The target is the sulfur carrier subunit of molybdopterin synthase from Chloroflexota. Its binding site spans helical surfaces and neighbouring loops, and the binder is a nanobody.

Target sequence: MDDNPQPAERKITMPILRVPTLLKYYLNGQTEVSVRGQTVAETLSDLTQQYPAIQTHLFDSSGKIRRHINLFLNAENIRDLNGLETPVSENDVIKVLPSVTGG

Starting nanobody: QVQLVESGGGLVQPGGSLRLSCAASGSISSFRGVGWYRQAPGEQRESVASMYNGESTSYADSVKGRFTISRDNAKNTVALQMNSLKPEDTAVYYCHAWRSDRWSLLHYWGQGTQVTVSS

The two are predicted to dock like this:
Amino acid sequence: MDDNPQPAERKITMPILRVPTLLKYYLNGQTEVSVRGQTVAETLSDLTQQYPAIQTHLFDSSGKIRRHINLFLNAENIRDLNGLETPVSENDVIKVLPSVTGG
Amino acid sequence: QVQLVESGGGLVQPGGSLRLSCAASGSISSFRGVGWYRQAPGEQRESVASMYNGESTSYADSVKGRFTISRDNAKNTVALQMNSLKPEDTAVYYCHAWRSDRWSLLHYWGQGTQVTVSS
């Protein structure tokens, strides 16, 4: 008899993280997942805890974001904000995009 | 430069308890997050428990209510209390910690400690 220790109702307002289609394999076929965190770094740590195989596709062996990966918080590249320490709110969307330079 | 060393693993019967501990060579309070992962033979490594900023915790569904992550800043350790152990909890358990700067997310892993639950 478990009568209602905690009604779980609450609005799920965790940020959404999107990856390009080429990476959905590492997210069990999904291109969007909910993540927890108050900074971009925390959300990426949560992502790699949920889906460890994606880590090497986002970060090099020294822990730096790979050079051809861009991270956007909504419409802004985090390079123009505070990088991985940029604050994140519940309704934000974090986008992982490959670099499209002619590089 | 940062080293994590796990201890507390061993053999235990179903229903039993173990407490894992992870000692860090750097200050544990400098990490943005700490946690525990496990890997059974032939399986992928999976997150078991994590703690962000010393406060917010998250657990895998399969261990909620049975496992508790905690940290002790004075002893510079992170612990995982595992109660009501089941055979499917058998795995190598790894301590994990991370911190970030503007462009890096630095992860540190221990070498693992074996937990075996069998009758």
């Amino acid at each position: 008899m478990d009568d209602n220790p905690q009604p779980a109702e609450r609005k799920i307002t965790m940020p959404i993280l999107r990856v390009p289609t080429l990476l959905k394999y590492y997210l069990n076929g999904q291109t969007e997942v909910s993540v927890r965190g108050q900074t971009v770094a925390e959300t990426l740590s949560d992502l790699t805890q949920q889906y460890p195989a994606i880590q090497t596709h986002l970060f090099d062996s020294s822990g730096k974001i790979r050079r051809h990966i861009n991270l956007f918080l909504n419409a802004e590249n985090i390079r123009d904000l505070n990088g991985l320490e940029t604050p994140v709110s519940e309704n934000d969307v974090i986008k992982v995009l490959p670099s499209v330079t002619g590089g | 430069q940062v080293q994590l060393v796990e201890s507390g693993g061993g053999l235990v019967q179903p229903g039993g308890s173990l407490r894992l501990s992870c000692a860090a060579s750097g200050s544990i309070s400098s990490f943005r997050g700490v946690g525990w992962y496990r890997q059974a033979p032939g399986e992928q490594r999976e997150s078991v428990a994590s703690m962000y900023n010393g406060e917010s915790t998250s657990y895998a569904d399969s261990v909620k209510g049975r496992f508790t992550i905690s940290r002790d800043n004075a002893k510079n350790t992170v612990a995982l209390q595992m109660n009501s152990l089941k055979p499917e909890d058998t795995a190598v358990y790894y301590c994990h910690a991370w911190r970030s700067d503007r462009w890096s997310l630095l992860h540190y892993w221990g070498q693992g400690t074996q937990v075996t639950v069998s009758s």

Numbering runs sequentially along each chain. Mutations are always in the binder, and the partners they touch belong to the target. All structures and outcomes are computed predictions rather than measurements.

At the start, the binder's CDR3 supplies most contacts: Trp98 lies against Ala41, Glu42 and Ser45, while its residues 102 to 105 reach the target's stretches around Gly63 and Leu84.

The first step combines Arg102Lys and Leu105Gly. The arginine hydrogen-bonds to Leu81, Asn82 and Leu84; the leucine rests on Ala41, Leu44, Ser45 and Phe59. Computationally, this binder compares very unfavorably with the start. No reliable pose emerges. Losing the leucine's nonpolar bulk is a plausible cause, though lysine may contribute.

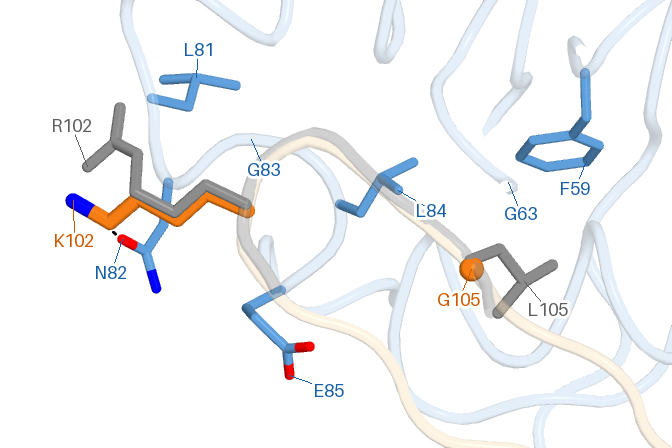
Arg102Lys and Leu105Gly near target Phe59, Leu81 and Asn82, with old side chains gray, new ones orange and target residues blue. Only one of the repeated predictions is pictured each time, with dashes for its possible hydrogen bonds; the discussion ignores those that don't recur across predictions.

Next come Arg32Lys, Glu55Asp and Ser58Val. The arginine forms salt bridges with Glu42 and Glu85; the other two have no steady partner. This variant is predicted to bind more tightly than the start, and all three mutations are kept. Lys32 retains only the Glu85 bridge, Asp55 grazes Ala8, and Val58 packs against Arg10 and Ile12. That added packing may help, but no mutation is isolated.

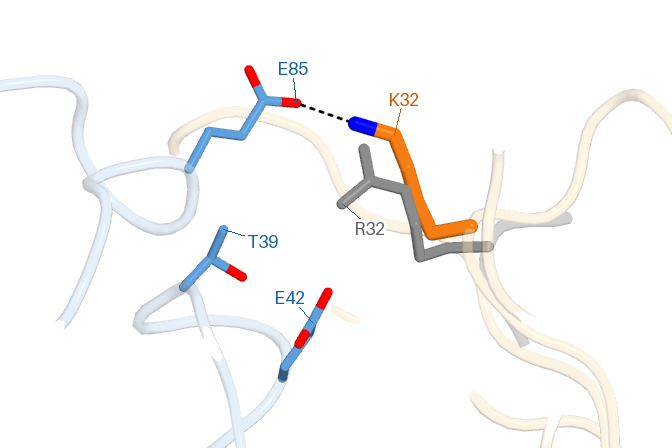
Arg32Lys beside target Thr39, Glu42 and Glu85.

Ser56Thr changes a serine that now lies against Arg10 and hydrogen-bonds to it. The variant is predicted to associate less readily than the best design so far. Threonine makes no steady contact, and binder Thr57 loses its backbone hydrogen bond with Arg10, suggesting that the pairing between these loops is easily disturbed in this design.

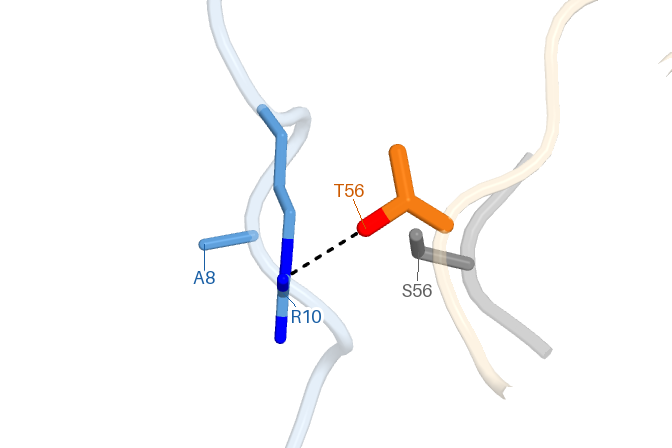
Ser56Thr with target Ala8 and Arg10.

Leu106Val shortens a side chain resting on Gly63. Computed binding is comparable to the best design so far, and leucine stays. Valine only brushes Ser62 and Gly63, so this packing probably contributes little.

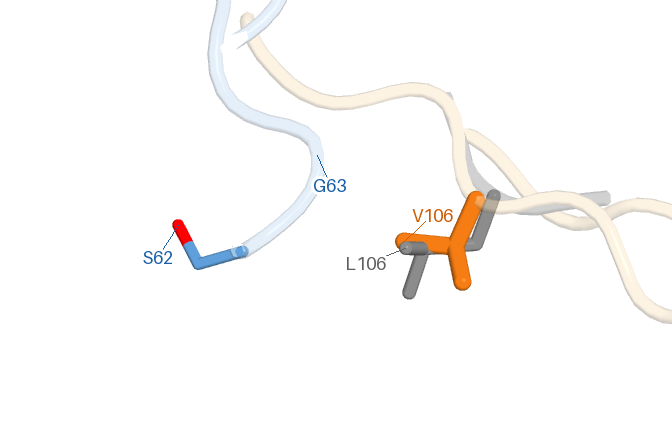
Leu106Val with target Ser62 and Gly63.

Tyr52Lys comes with Asp101Asn. The tyrosine packs against Arg10 and Glu42; the aspartate skims Leu84 and Glu85. Predictions suggest this variant binds less tightly than the best design so far. Lys52 gains a salt bridge with Glu42 but leaves Arg10, and the backbone bond from binder Thr57 to Arg10 disappears. Asn101 remains peripheral. An aromatic ring may suit the neighbouring arginine better than another positive charge.

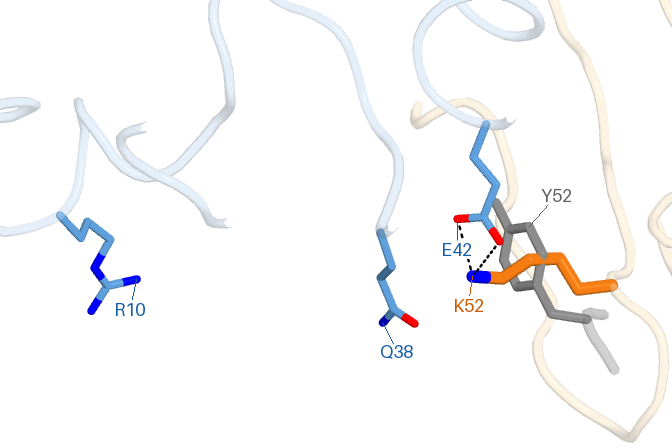
Tyr52Lys among target Arg10, Gln38 and Glu42.

Gly33Ala and Gly54Asp replace two glycines without steady contacts. In the model, the variant associates more readily than the best design so far, and both mutations carry forward. Ala33 still has no partner, while Asp54 forms a salt bridge with Arg10. Binder Lys32 switches from Glu85 to Glu42, coming close to the like-charged Arg10. The aspartate's bridge is the likeliest benefit, although alanine could also steady its loop.

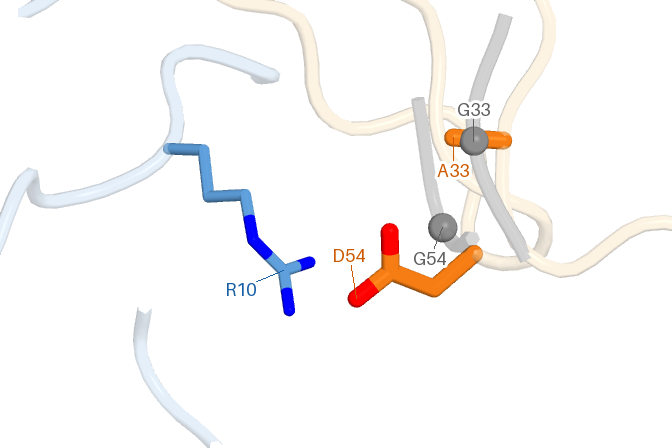
Gly54Asp and Gly33Ala, with target Arg10.

Asp55Gly removes a side chain that scarcely reaches Ala8. Computationally, this binder performs much like the best design so far, which keeps its aspartate. Glycine only grazes Pro7 and Ala8, so the charge here seems dispensable.

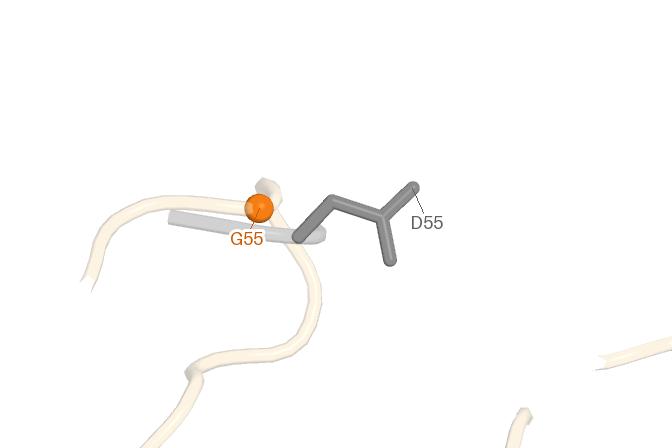
Asp55Gly, with no target residue close enough to be drawn.

Ser56Tyr enlarges the serine that hydrogen-bonds to Arg10. By prediction, the variant may well bind less tightly than the best design so far. Tyrosine packs on Arg10 and Gln38 and hydrogen-bonds to Glu42, but the hydrogen bond to Arg10 goes. Binder Tyr52 also leaves Arg10, and binder Lys32 trades Glu42 for Glu85. The ring apparently gains contacts at its neighbours' expense.

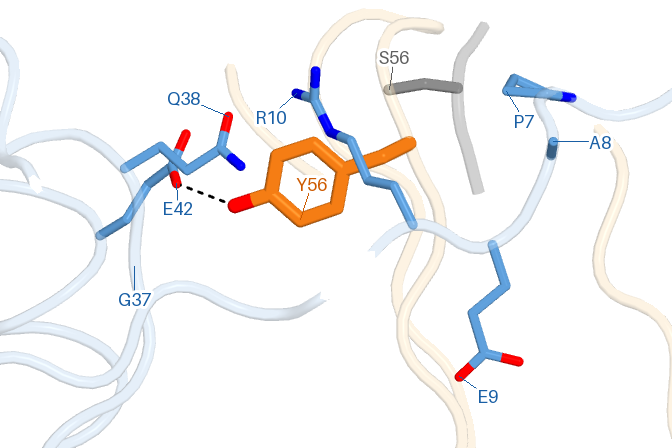
Ser56Tyr near target Arg10, Gln38 and Glu42.

Lys32Glu and Arg102Ile replace two positive residues, the lysine bridging to Glu42 and the arginine bonding with Leu81, Asn82 and Leu84. Modelled association is far poorer than for the best design so far. Glu32 has no steady partner, and Ile102 keeps only the backbone bond with Leu84. Glutamate is probably repelled by the acidic patch, and isoleucine cannot donate side-chain hydrogen bonds; either could be responsible.

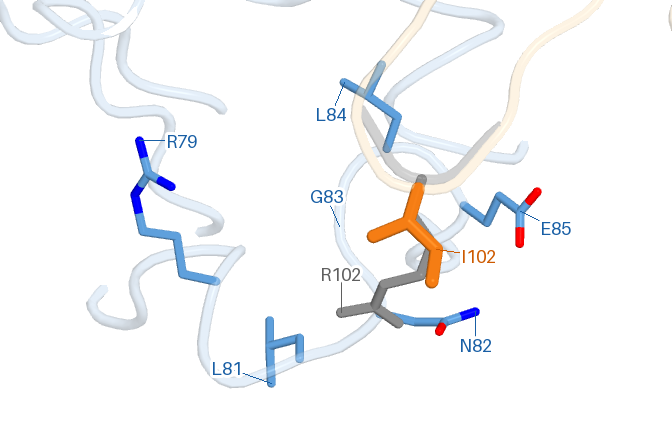
Arg102Ile beside target Leu81, Asn82 and Leu84.

Leu105Ile reshapes the side chain now sitting on Leu44, Ser45 and Phe59. Computed binding compares favorably with the best design so far, and isoleucine is adopted. It touches Ala41, Phe59 and Leu84 and preserves the backbone hydrogen bond with Gly63. Branching nearer the backbone seems to fit this nonpolar pocket better at the same size.

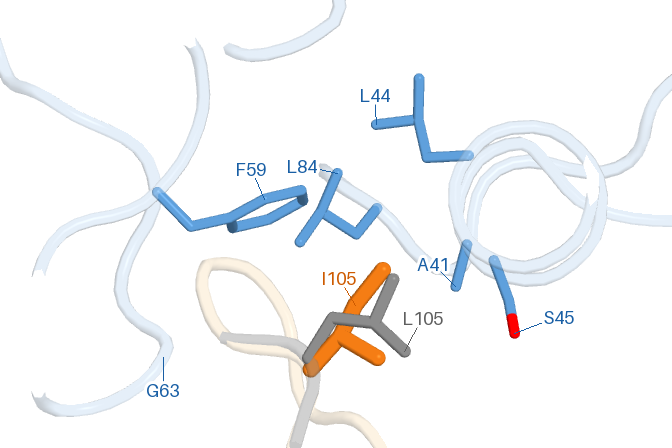
Leu105Ile among target Ala41, Leu44, Phe59 and Leu84.

Ile105Phe puts a ring in place of that isoleucine against Ala41, Phe59 and Leu84. Taken alone, this mutation is expected to make binding far weaker than in the best design so far. Phenylalanine keeps Ala41, Phe59 and the Gly63 bond, but exchanges Leu84 for Ser45. The contacts change only modestly; the ring may simply be too bulky to seat well.

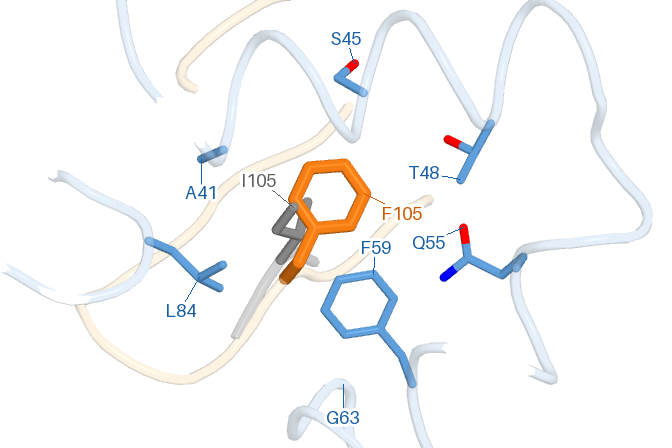
Ile105Phe among target Ala41, Ser45, Phe59 and Leu84.

Asp54Glu, Ser56Ile and Leu106Phe follow together. The aspartate and serine both engage Arg10, while the leucine lightly touches Ser62 and Gly63. The variant is predicted to associate far less readily than the best design so far. Glu54 and Ile56 have no steady contacts, and Phe106 just brushes Ser62. Binder Tyr52 leaves Arg10, and binder Thr57 loses its backbone bonds with Ala8 and Arg10. The collapse of this network probably explains the result.

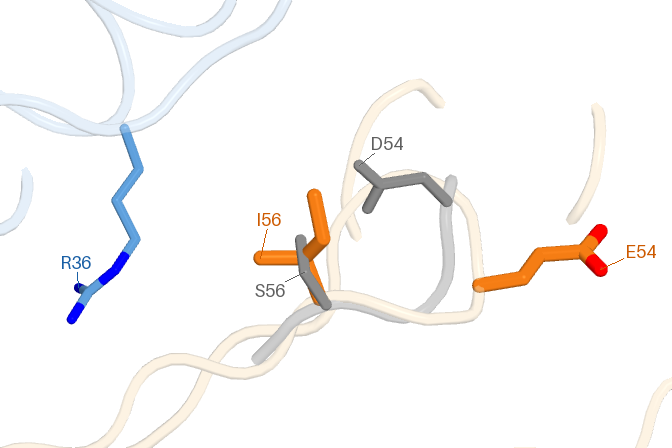
Ser56Ile and Asp54Glu near target Arg36, with the old binder laid onto the new pose.

Val58Ile is paired with Ile105Phe, altering the valine on Arg10 and the isoleucine on Ala41, Phe59 and Leu84. Computationally, this binder falls far below the best design so far. Ile58 still packs on Arg10, while Phe105 lies on Ser45 and Phe59. Phenylalanine's earlier result as a single mutation makes it the likely cause.

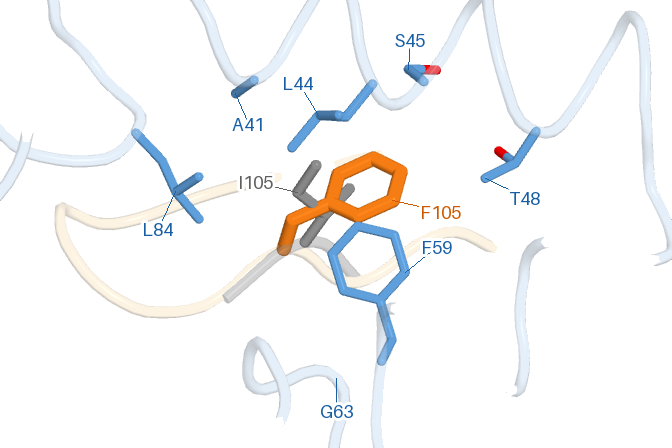
Ile105Phe near target Ser45, Phe59 and Leu84.

Asp55Ser accompanies Trp103Ile. The aspartate grazes Pro7 and Ala8; the tryptophan covers Ile65, Arg79 and Gly83. This variant is expected to bind about as tightly as the best design so far, which remains unchanged. Ser55 stays marginal. Ile103 packs on target Lys64 and keeps the backbone bond with Ile65, while binder Arg102 picks up Arg79 and Gly83, perhaps compensating for the missing ring.

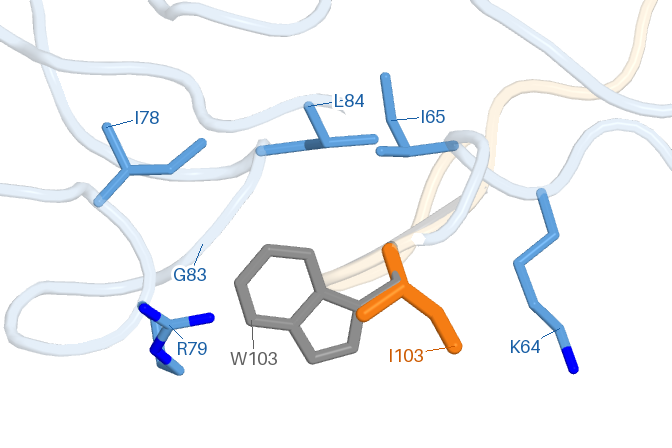
Trp103Ile among target Lys64, Ile65, Arg79 and Gly83.

Asn53Asp, Asp54Gly and Ile105Leu change an asparagine without steady contacts, the aspartate bridging to Arg10, and the isoleucine reaching Leu84. Predicted association is poorer than for the best design so far. Neither Asp53 nor Gly54 finds a partner, and Leu105 exchanges Leu84 for Leu44 and Ser45. Both reversions may cost something, and the relocated negative charge does not restore the bridge.

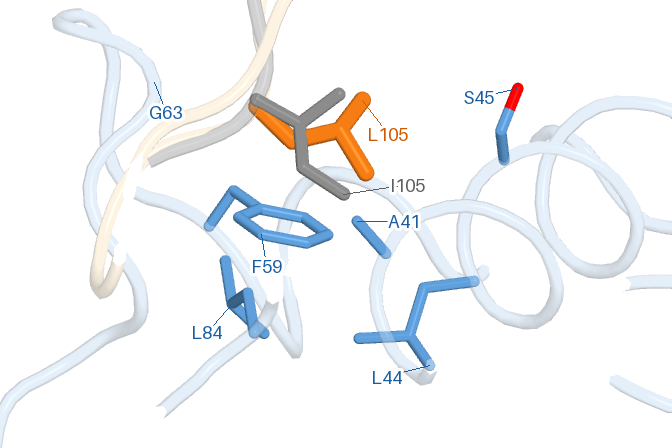
Ile105Leu among target Leu44, Ser45, Phe59 and Leu84.

Ser56Thr returns in the current design, again replacing the serine bonded to Arg10. Computed binding is comparable to the best design so far, and serine stays. This time threonine keeps the hydrogen bond and packs on Ala8 and Arg10. The binder's Asp54, absent earlier, may hold the loop steady enough to tolerate the extra methyl group.

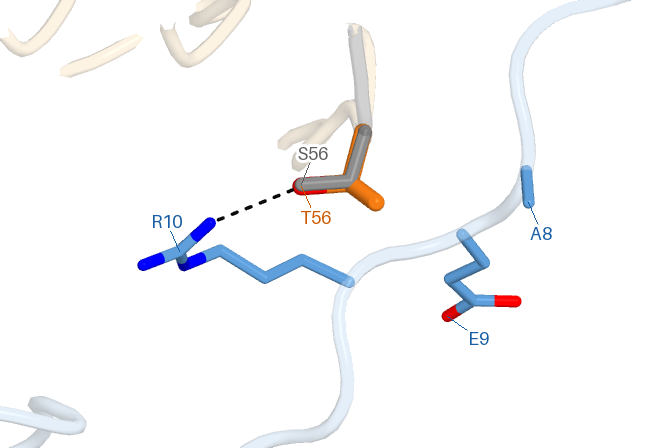
Ser56Thr beside target Ala8, Glu9 and Arg10.

Ser100Thr, Ser104Asp and Ile105Val all lie in CDR3. The first serine skims Ala41 and Glu85, the second skims Gly63, Lys64 and Leu84 on the target, and the isoleucine occupies the Phe59 pocket. The variant is expected to bind far less tightly than the best design so far. It has no dependable pose to interpret. Valine may underfill the pocket, or aspartate may sit poorly beside it.

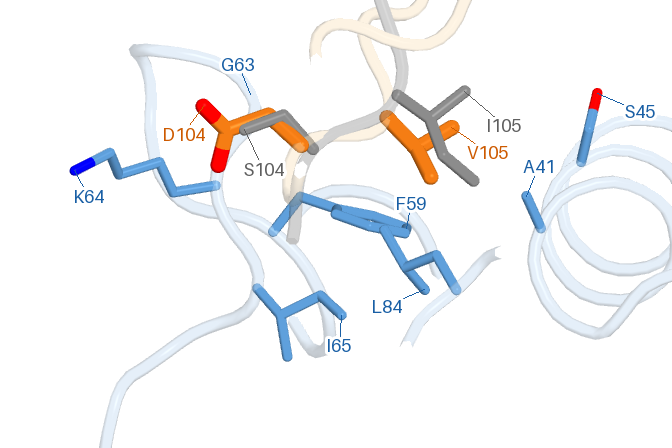
Ile105Val and Ser104Asp near target Phe59, Gly63, Lys64 and Leu84.

The best design overall carries Arg32Lys, Gly33Ala, Gly54Asp, Glu55Asp, Ser58Val and Leu105Ile. Its modelled interface is confident, and its predicted binding is far better than the start's.

Final nanobody: QVQLVESGGGLVQPGGSLRLSCAASGSISSFKAVGWYRQAPGEQRESVASMYNDDSTVYADSVKGRFTISRDNAKNTVALQMNSLKPEDTAVYYCHAWRSDRWSILHYWGQGTQVTVSS

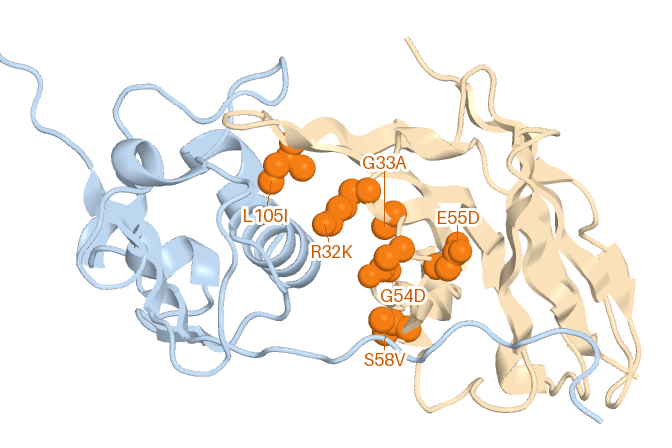
The final complex, with the target pale blue, the binder pale orange and side chains that differ from the start as orange spheres.

Against this target, the predictions favor a medium-sized aliphatic side chain at binder position 105, preferably isoleucine, nestled against Ala41, Phe59 and Leu84. Around target Arg10, they favor a binder with aromatic Tyr52, acidic Asp54, a small hydroxyl side chain at 56, nonpolar Val58 and intact backbone pairing through Thr57. They also support a positive binder residue at 32 facing Glu42 and Glu85, and arginine at 102 donating a hydrogen bond to the Leu81 backbone, though these preferences rest on combined mutations. Binder Trp98 packs on the Glu42 helix but is never varied, while positions 55, 103 and 106 tolerate some change. The predictions discourage phenylalanine at 105, bulky residues at 56 and anything that loosens the hold on Arg10, with shrinking position 105 a further likely risk.